The target is an anti-sigma factor from Nocardioides.

Target sequence: MTTLDDRSPAATTTAQVRMSVPADSAFVYVLRSTAASMAARLDFTLDDIEDLRIAVGEAAALLVASATPGADLECTFAVTPGEVNVTLSTPSDVPLAVVTDSFAWQVLTTLTTSCTSTHDAGFAVVNLQVNSILPPEPQGTVA

Starting nanobody, numbered sequentially along the chain: DVQLQASGGGSVQAGGSLRLSCVASQNVLGGRAPGWYRQVPGSQRERVALIAKGKPFYAGSVEGRFTISRDNAKNSIYLQMNNLKPEDSAVYYCRADRGEIYWGQGTQVTVSS

All structures and outcomes described here were predicted by computer, and none was measured at the bench.

Our calculations indicated that Gly99Asp + Ile101Thr, both in CDR3, disfavored complex formation. Ile101 had rested against target Arg32, and threonine exchanged that packing for a hydrogen bond. Gly99 had grazed target Arg32, Glu50 and Arg53, whereas aspartate grazed only Arg53. An acid may be unwelcome so near Glu50, though either replacement could be responsible. The starting design remained the template.

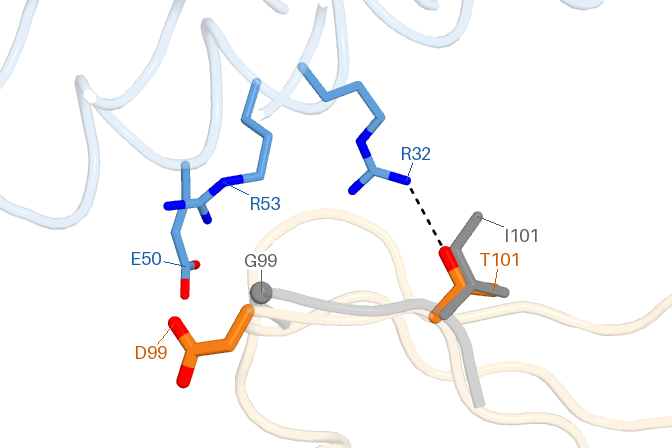
Gly99Asp + Ile101Thr near target Arg32, Glu50 and Arg53, with old side chains in gray, new ones in orange and target residues in blue. Throughout, dashed lines are the polar contacts of just the one model drawn; the text counts only contacts that most of the models share.

With Tyr58Phe + Glu100Pro, the complex was predicted to hold about as well as before. Binder position 58 only brushed target Phe103, with or without its hydroxyl, and neither residue at binder position 100 made a lasting contact. Binder Ile101 slipped off target Arg32 at no evident cost. The template was unchanged.

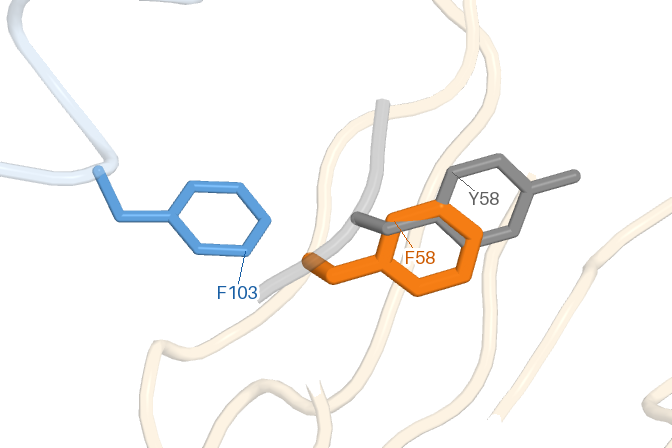
Tyr58Phe beside target Phe103.

Asp97Gln + Ile101Glu rendered the binder far less potent in the predictions. Asp97 had formed a salt bridge with target Arg32 and leaned on target Ile54; neutral glutamine merely skimmed this area. Glu101 offered a new negative charge but found no stable partner. Binder Lys53 gained contact with target Leu111, apparently too little to compensate, and the pair was dropped.

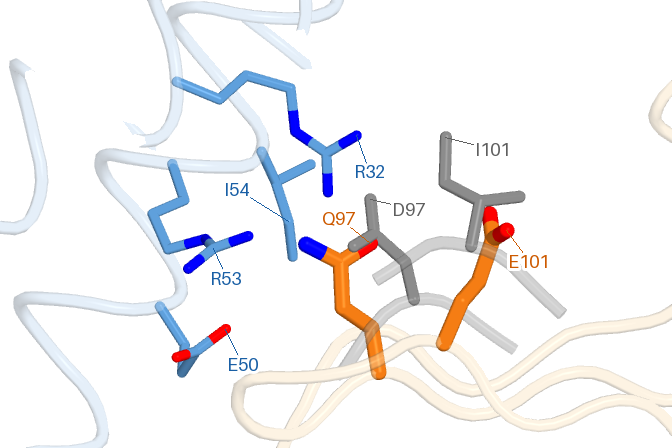
Asp97Gln + Ile101Glu with target Arg32, Glu50, Arg53 and Ile54.

Our calculations indicated that Asp97Asn + Gly99Pro strongly disfavored complex formation. Asparagine, close to aspartate in shape, stayed against target Ile54 but reduced the salt bridge with target Arg32 to a hydrogen bond. Pro99 grazed only target Arg53, while binder Arg98 settled against target Glu50. The missing charge is a plausible cause, but proline also constrains the backbone. Neither was kept.

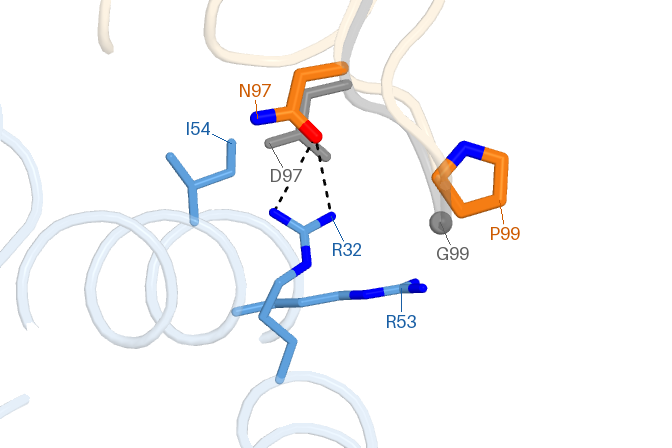
Asp97Asn + Gly99Pro with target Arg32, Arg53 and Ile54.

Owing to Gly31Tyr + Ala33Ser in CDR1, the modelled complex weakened. Tyrosine lay against target Glu50, which glycine had hardly reached, and serine kept alanine's contact with target Ile54. Binder Ile101 lost its contact with target Arg32. The contacts offer no clear explanation, although a hydroxyl may suit the greasy Ile54 poorly. The template stood.

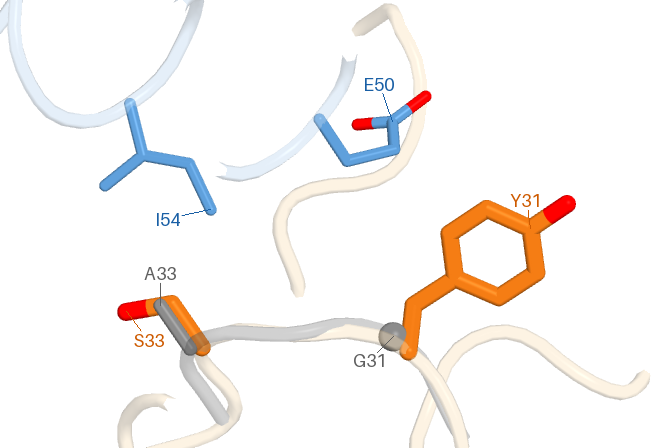
Gly31Tyr + Ala33Ser against target Glu50 and Ile54.

Ala52Val + Gly54Ser in CDR2 made the binder more potent by prediction. Alanine had scarcely reached target Val107, Thr110 and Leu111, whereas the branched valine nestled against this largely nonpolar helical patch. Binder position 54 stayed clear of the target. Binder Lys53 gained a hydrogen bond to the backbone of target Thr110, and binder Arg32 stopped packing against target Glu50. Better filling by valine is the likeliest explanation, though serine may have shaped the loop. This variant became the template.

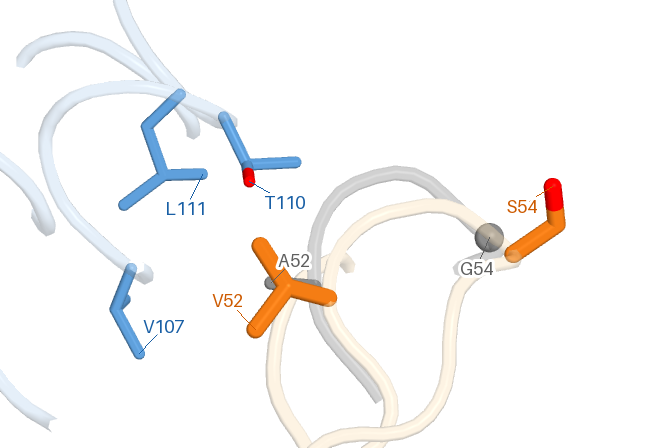
Ala52Val + Gly54Ser near target Val107, Thr110 and Leu111.

Our calculations indicated that Tyr58Trp + Asp97Met greatly disfavored complex formation. Tryptophan, like tyrosine, only brushed target Phe103. Methionine retained contact with target Ile54 and removed an awkward negative charge near target Glu50, but gave up the salt bridge to target Arg32. Binder Ala33 also left Ile54. The bridge seemed worth more than the repulsion cost, and the template was retained.

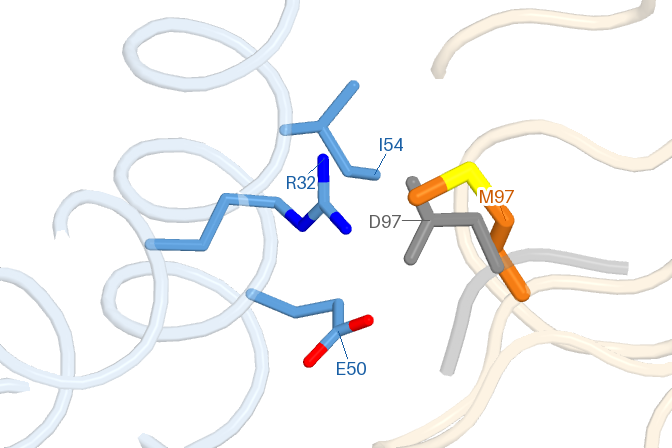
Asp97Met with target Arg32, Glu50 and Ile54.

With Leu29Phe + Arg98Pro, the predicted complex weakened sharply. Binder position 29 made no lasting contact either way, and position 98 still only grazed target Glu50 and Arg53. Their neighbors shifted, however. Binder Arg32 moved its packing from target Asp51 to Glu50 and Ile54, while binder Asp97 left Ile54 and gained a backbone hydrogen bond with target Arg53. Altered loop shapes may be to blame, and both replacements were discarded.

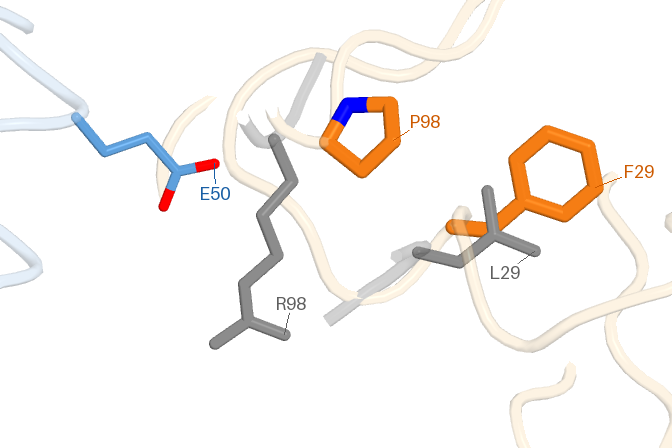
Leu29Phe + Arg98Pro, shown with target Glu50.

Val52Tyr + Gly99Asp rendered the binder far less potent in the model. Tyrosine hydrogen-bonded to target Asp51 and still touched Thr110 and Leu111, but lost Val107, suggesting a ring too long for valine's niche. Aspartate lacked the backbone hydrogen bonds that Gly99 made in this template with target Glu50 and Arg53. Binder Asp97 gained a salt bridge to target Arg53 but left Ile54. The template was kept.

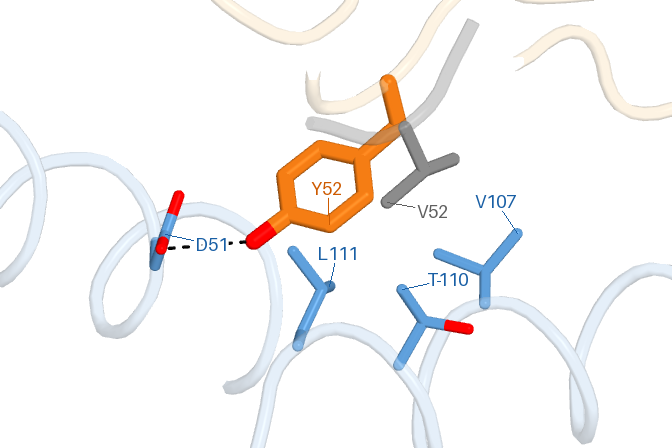
Val52Tyr with target Asp51, Val107, Thr110 and Leu111.

Our calculations indicated that Pro34Val + Phe57Leu favored complex formation. Leucine preserved phenylalanine's contacts with target Phe103 and Gln106 and traded Thr110 for Val107, a good partner for an aliphatic side chain. Binder Lys55 now reached Thr110, framework Arg47 reached target Ala104, and the backbone of binder Gly99 hydrogen-bonded to target Arg32. Binder position 34 stayed off the target, but removing its proline may have let CDR1 adjust, so the credit cannot be divided. Both replacements entered the template.

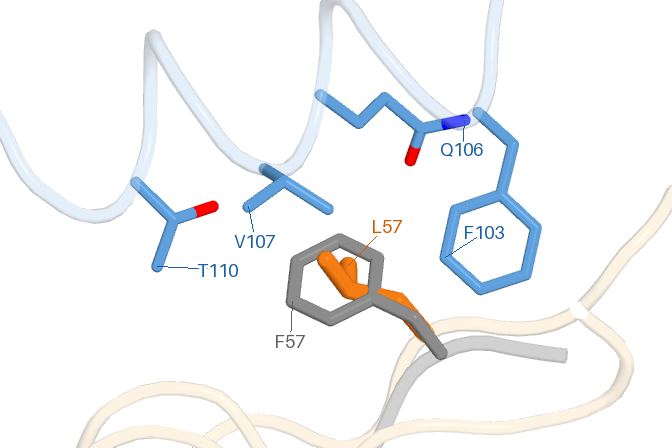
Phe57Leu against target Phe103, Gln106, Val107 and Thr110.

Owing to Lys53Met + Leu57Tyr, the computed complex weakened greatly. Methionine lay along target Asp51, Thr110 and Leu111 as lysine had, but could not form the salt bridge to Asp51. Tyrosine, like the earlier phenylalanine, contacted target Thr110 instead of Val107; it added a hydrogen bond there, while binder Lys55 lost its contact. Both the lost charge and the restored ring may have hurt, and neither was adopted.

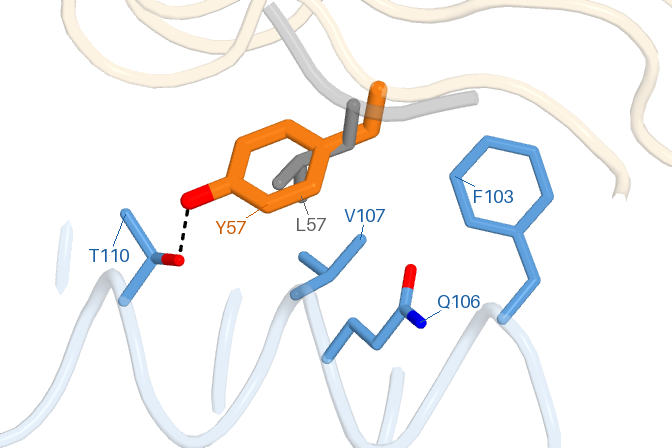
Leu57Tyr against target Phe103, Gln106, Val107 and Thr110.

Tyr58Ser + Gly99Lys left the binder's predicted potency about the same. Even a small serine at binder position 58 brushed target Phe103, suggesting that the ring contributed little. Lys99 kept the backbone hydrogen bonds to target Arg32 and Glu50, and packed against target Arg53 instead of bonding to it. Glycine was evidently not essential here, but the template did not change.

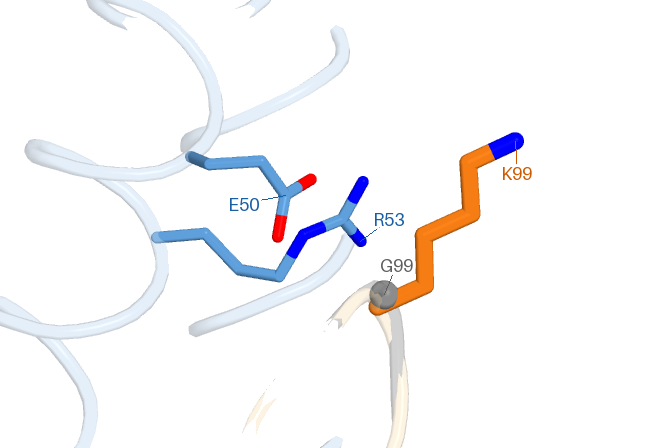
Gly99Lys beside target Glu50 and Arg53.

Our calculations indicated that Leu50Val + Lys55Ser was roughly neutral toward complex formation. The shorter valine still supplied a nonpolar surface for target Phe103. Serine hardly reached target Thr110, where lysine had rested, and binder Arg47 lost target Ala104. Those lost contacts therefore appeared dispensable. The template stayed as it was.

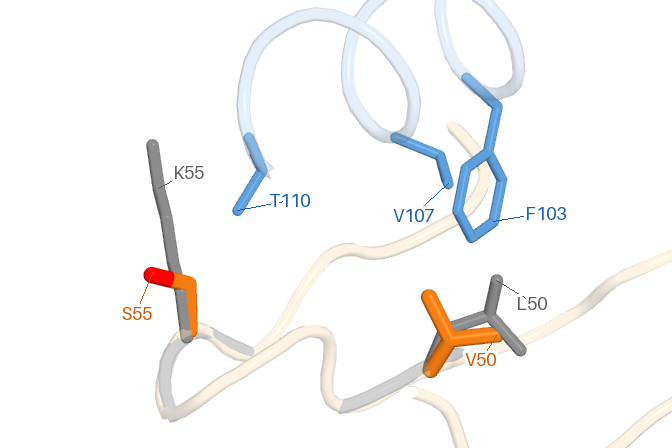
Leu50Val + Lys55Ser near target Phe103, Val107 and Thr110.

With Lys53His + Ala59Tyr, the complex was predicted to weaken. Histidine kept lysine's packing but, being mostly uncharged, offered target Asp51 a hydrogen bond in place of a salt bridge. Tyr59 touched target Phe103, as alanine already had, while binder Arg47 and Lys55 lost target Ala104 and Thr110, respectively. The result again suggested a need for positive charge at binder position 53, although tyrosine's bulk may have contributed. The pair was set aside.

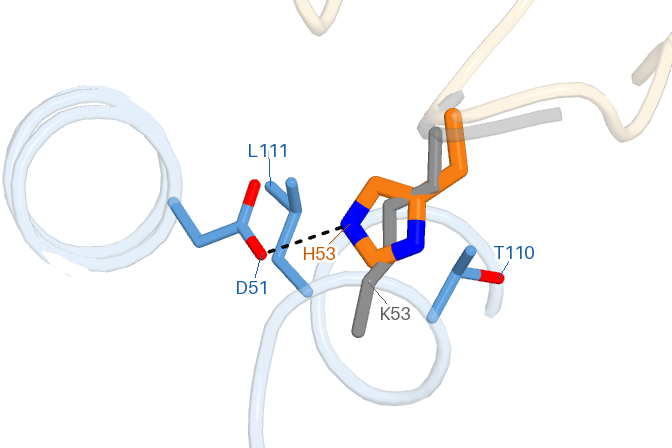
Lys53His with target Asp51, Thr110 and Leu111.

Ala33Leu + Ser54Asn rendered the binder neither more nor less potent by prediction. Leucine kept the contact with target Ile54 and extended to target Glu58, whose charge offers a hydrocarbon little reward. Asparagine, like serine, stayed away from the target. There seemed to be room at both positions but no gain, and the template was retained.

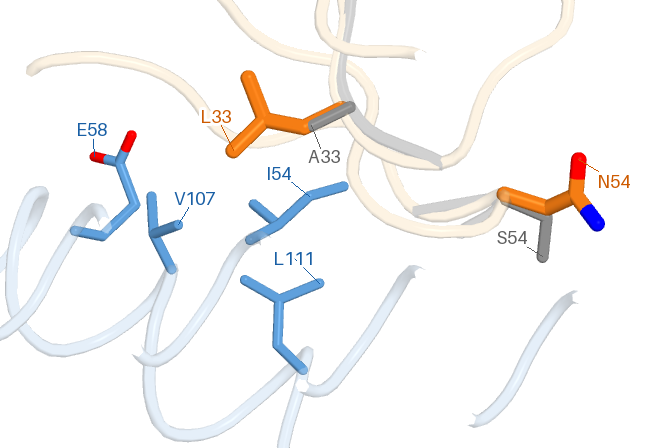
Ala33Leu + Ser54Asn near target Ile54, Glu58, Val107 and Leu111.

Our calculations indicated that Arg32Trp + Asp97Tyr heavily disfavored complex formation. Binder Arg32 had formed salt bridges with target Asp47 and Asp51, and binder Asp97 with target Arg32. Aromatic rings can supply neither charge. The variant could not be placed reliably on the target, so its new contacts are unknown, and it was not carried forward.

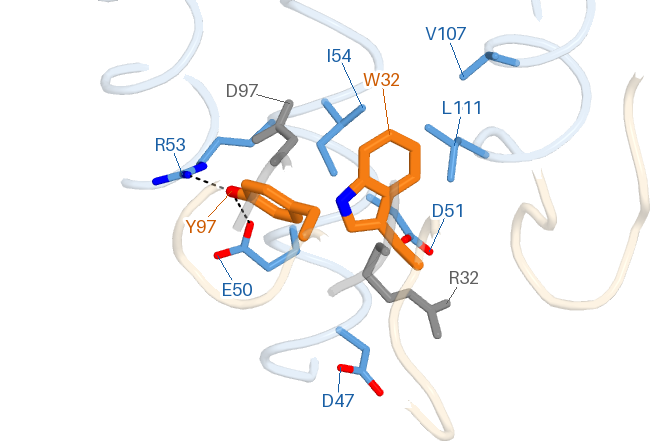
Arg32Trp + Asp97Tyr with target Asp47, Glu50, Asp51, Arg53 and Ile54.

Owing to Arg32Ile + Gly99Trp, the modelled complex weakened severely. Isoleucine sat against target Glu50, Asp51 and Ile54, putting a hydrocarbon beside acids and forfeiting the salt bridges to Asp47 and Asp51. Tryptophan lost glycine's backbone hydrogen bonds and only skimmed target Glu50 and Arg53. A new salt bridge from binder Asp97 to target Arg53 apparently could not offset these losses, and the template stood.

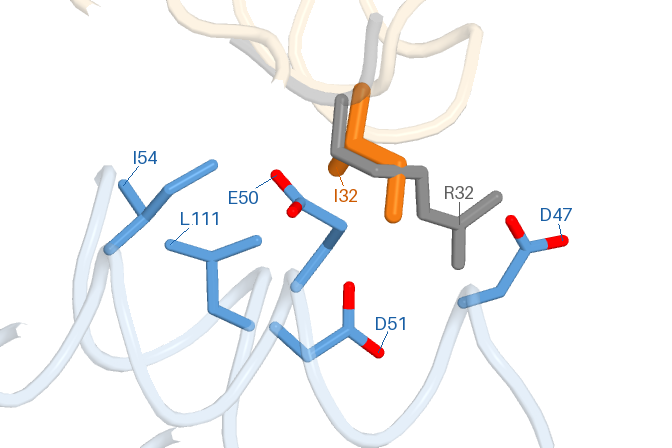
Arg32Ile with target Asp47, Glu50, Asp51, Ile54 and Leu111.

The best design overall carried Pro34Val + Ala52Val + Gly54Ser + Phe57Leu. It was predicted to bind far better than the starting nanobody, with a confidently modelled interface.

Final sequence: DVQLQASGGGSVQAGGSLRLSCVASQNVLGGRAVGWYRQVPGSQRERVALIVKSKPLYAGSVEGRFTISRDNAKNSIYLQMNNLKPEDSAVYYCRADRGEIYWGQGTQVTVSS

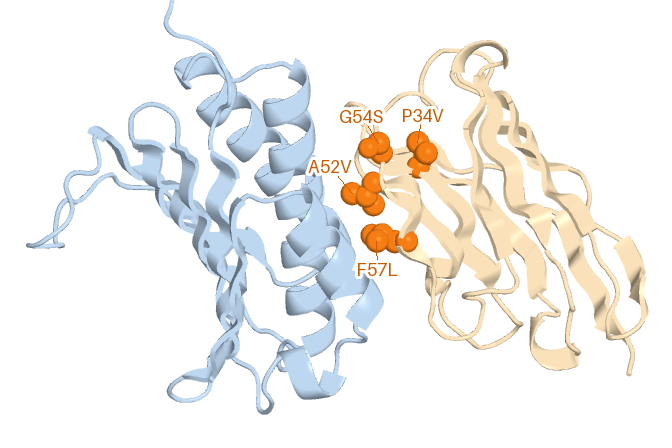
The final complex, with the target in pale blue, the binder in pale orange and side chains that differ from the start as orange spheres.

The predictions favor a binder that matches both the charged and the nonpolar parts of this helical surface, though replacements came in pairs and each position's role is inferred. On the charged side, they favor binder Arg32 and Lys53 facing the acidic patch of target Asp47 and Asp51, and binder Asp97 facing target Arg32. Framework Arg47 also pairs with target Glu58, but was never varied. Binder position 99 did best as glycine or lysine, with its backbone hydrogen-bonded to the target.

On the nonpolar side, the predictions favor modest aliphatic side chains: valine at binder position 52 for target Val107, Thr110 and Leu111, leucine at 57 for Phe103, Gln106 and Val107, leucine or valine at 50 and alanine at 59 for Phe103, and alanine or leucine at 33 for Ile54. Binder positions 54, 55, 58 and 100 appear tolerant. The changes to avoid are removing the charge at binder position 32, 53 or 97, even in exchange for a hydrogen bond, placing aromatic rings at 52 or 57, and introducing proline at 98 or aspartate, proline or tryptophan at 99.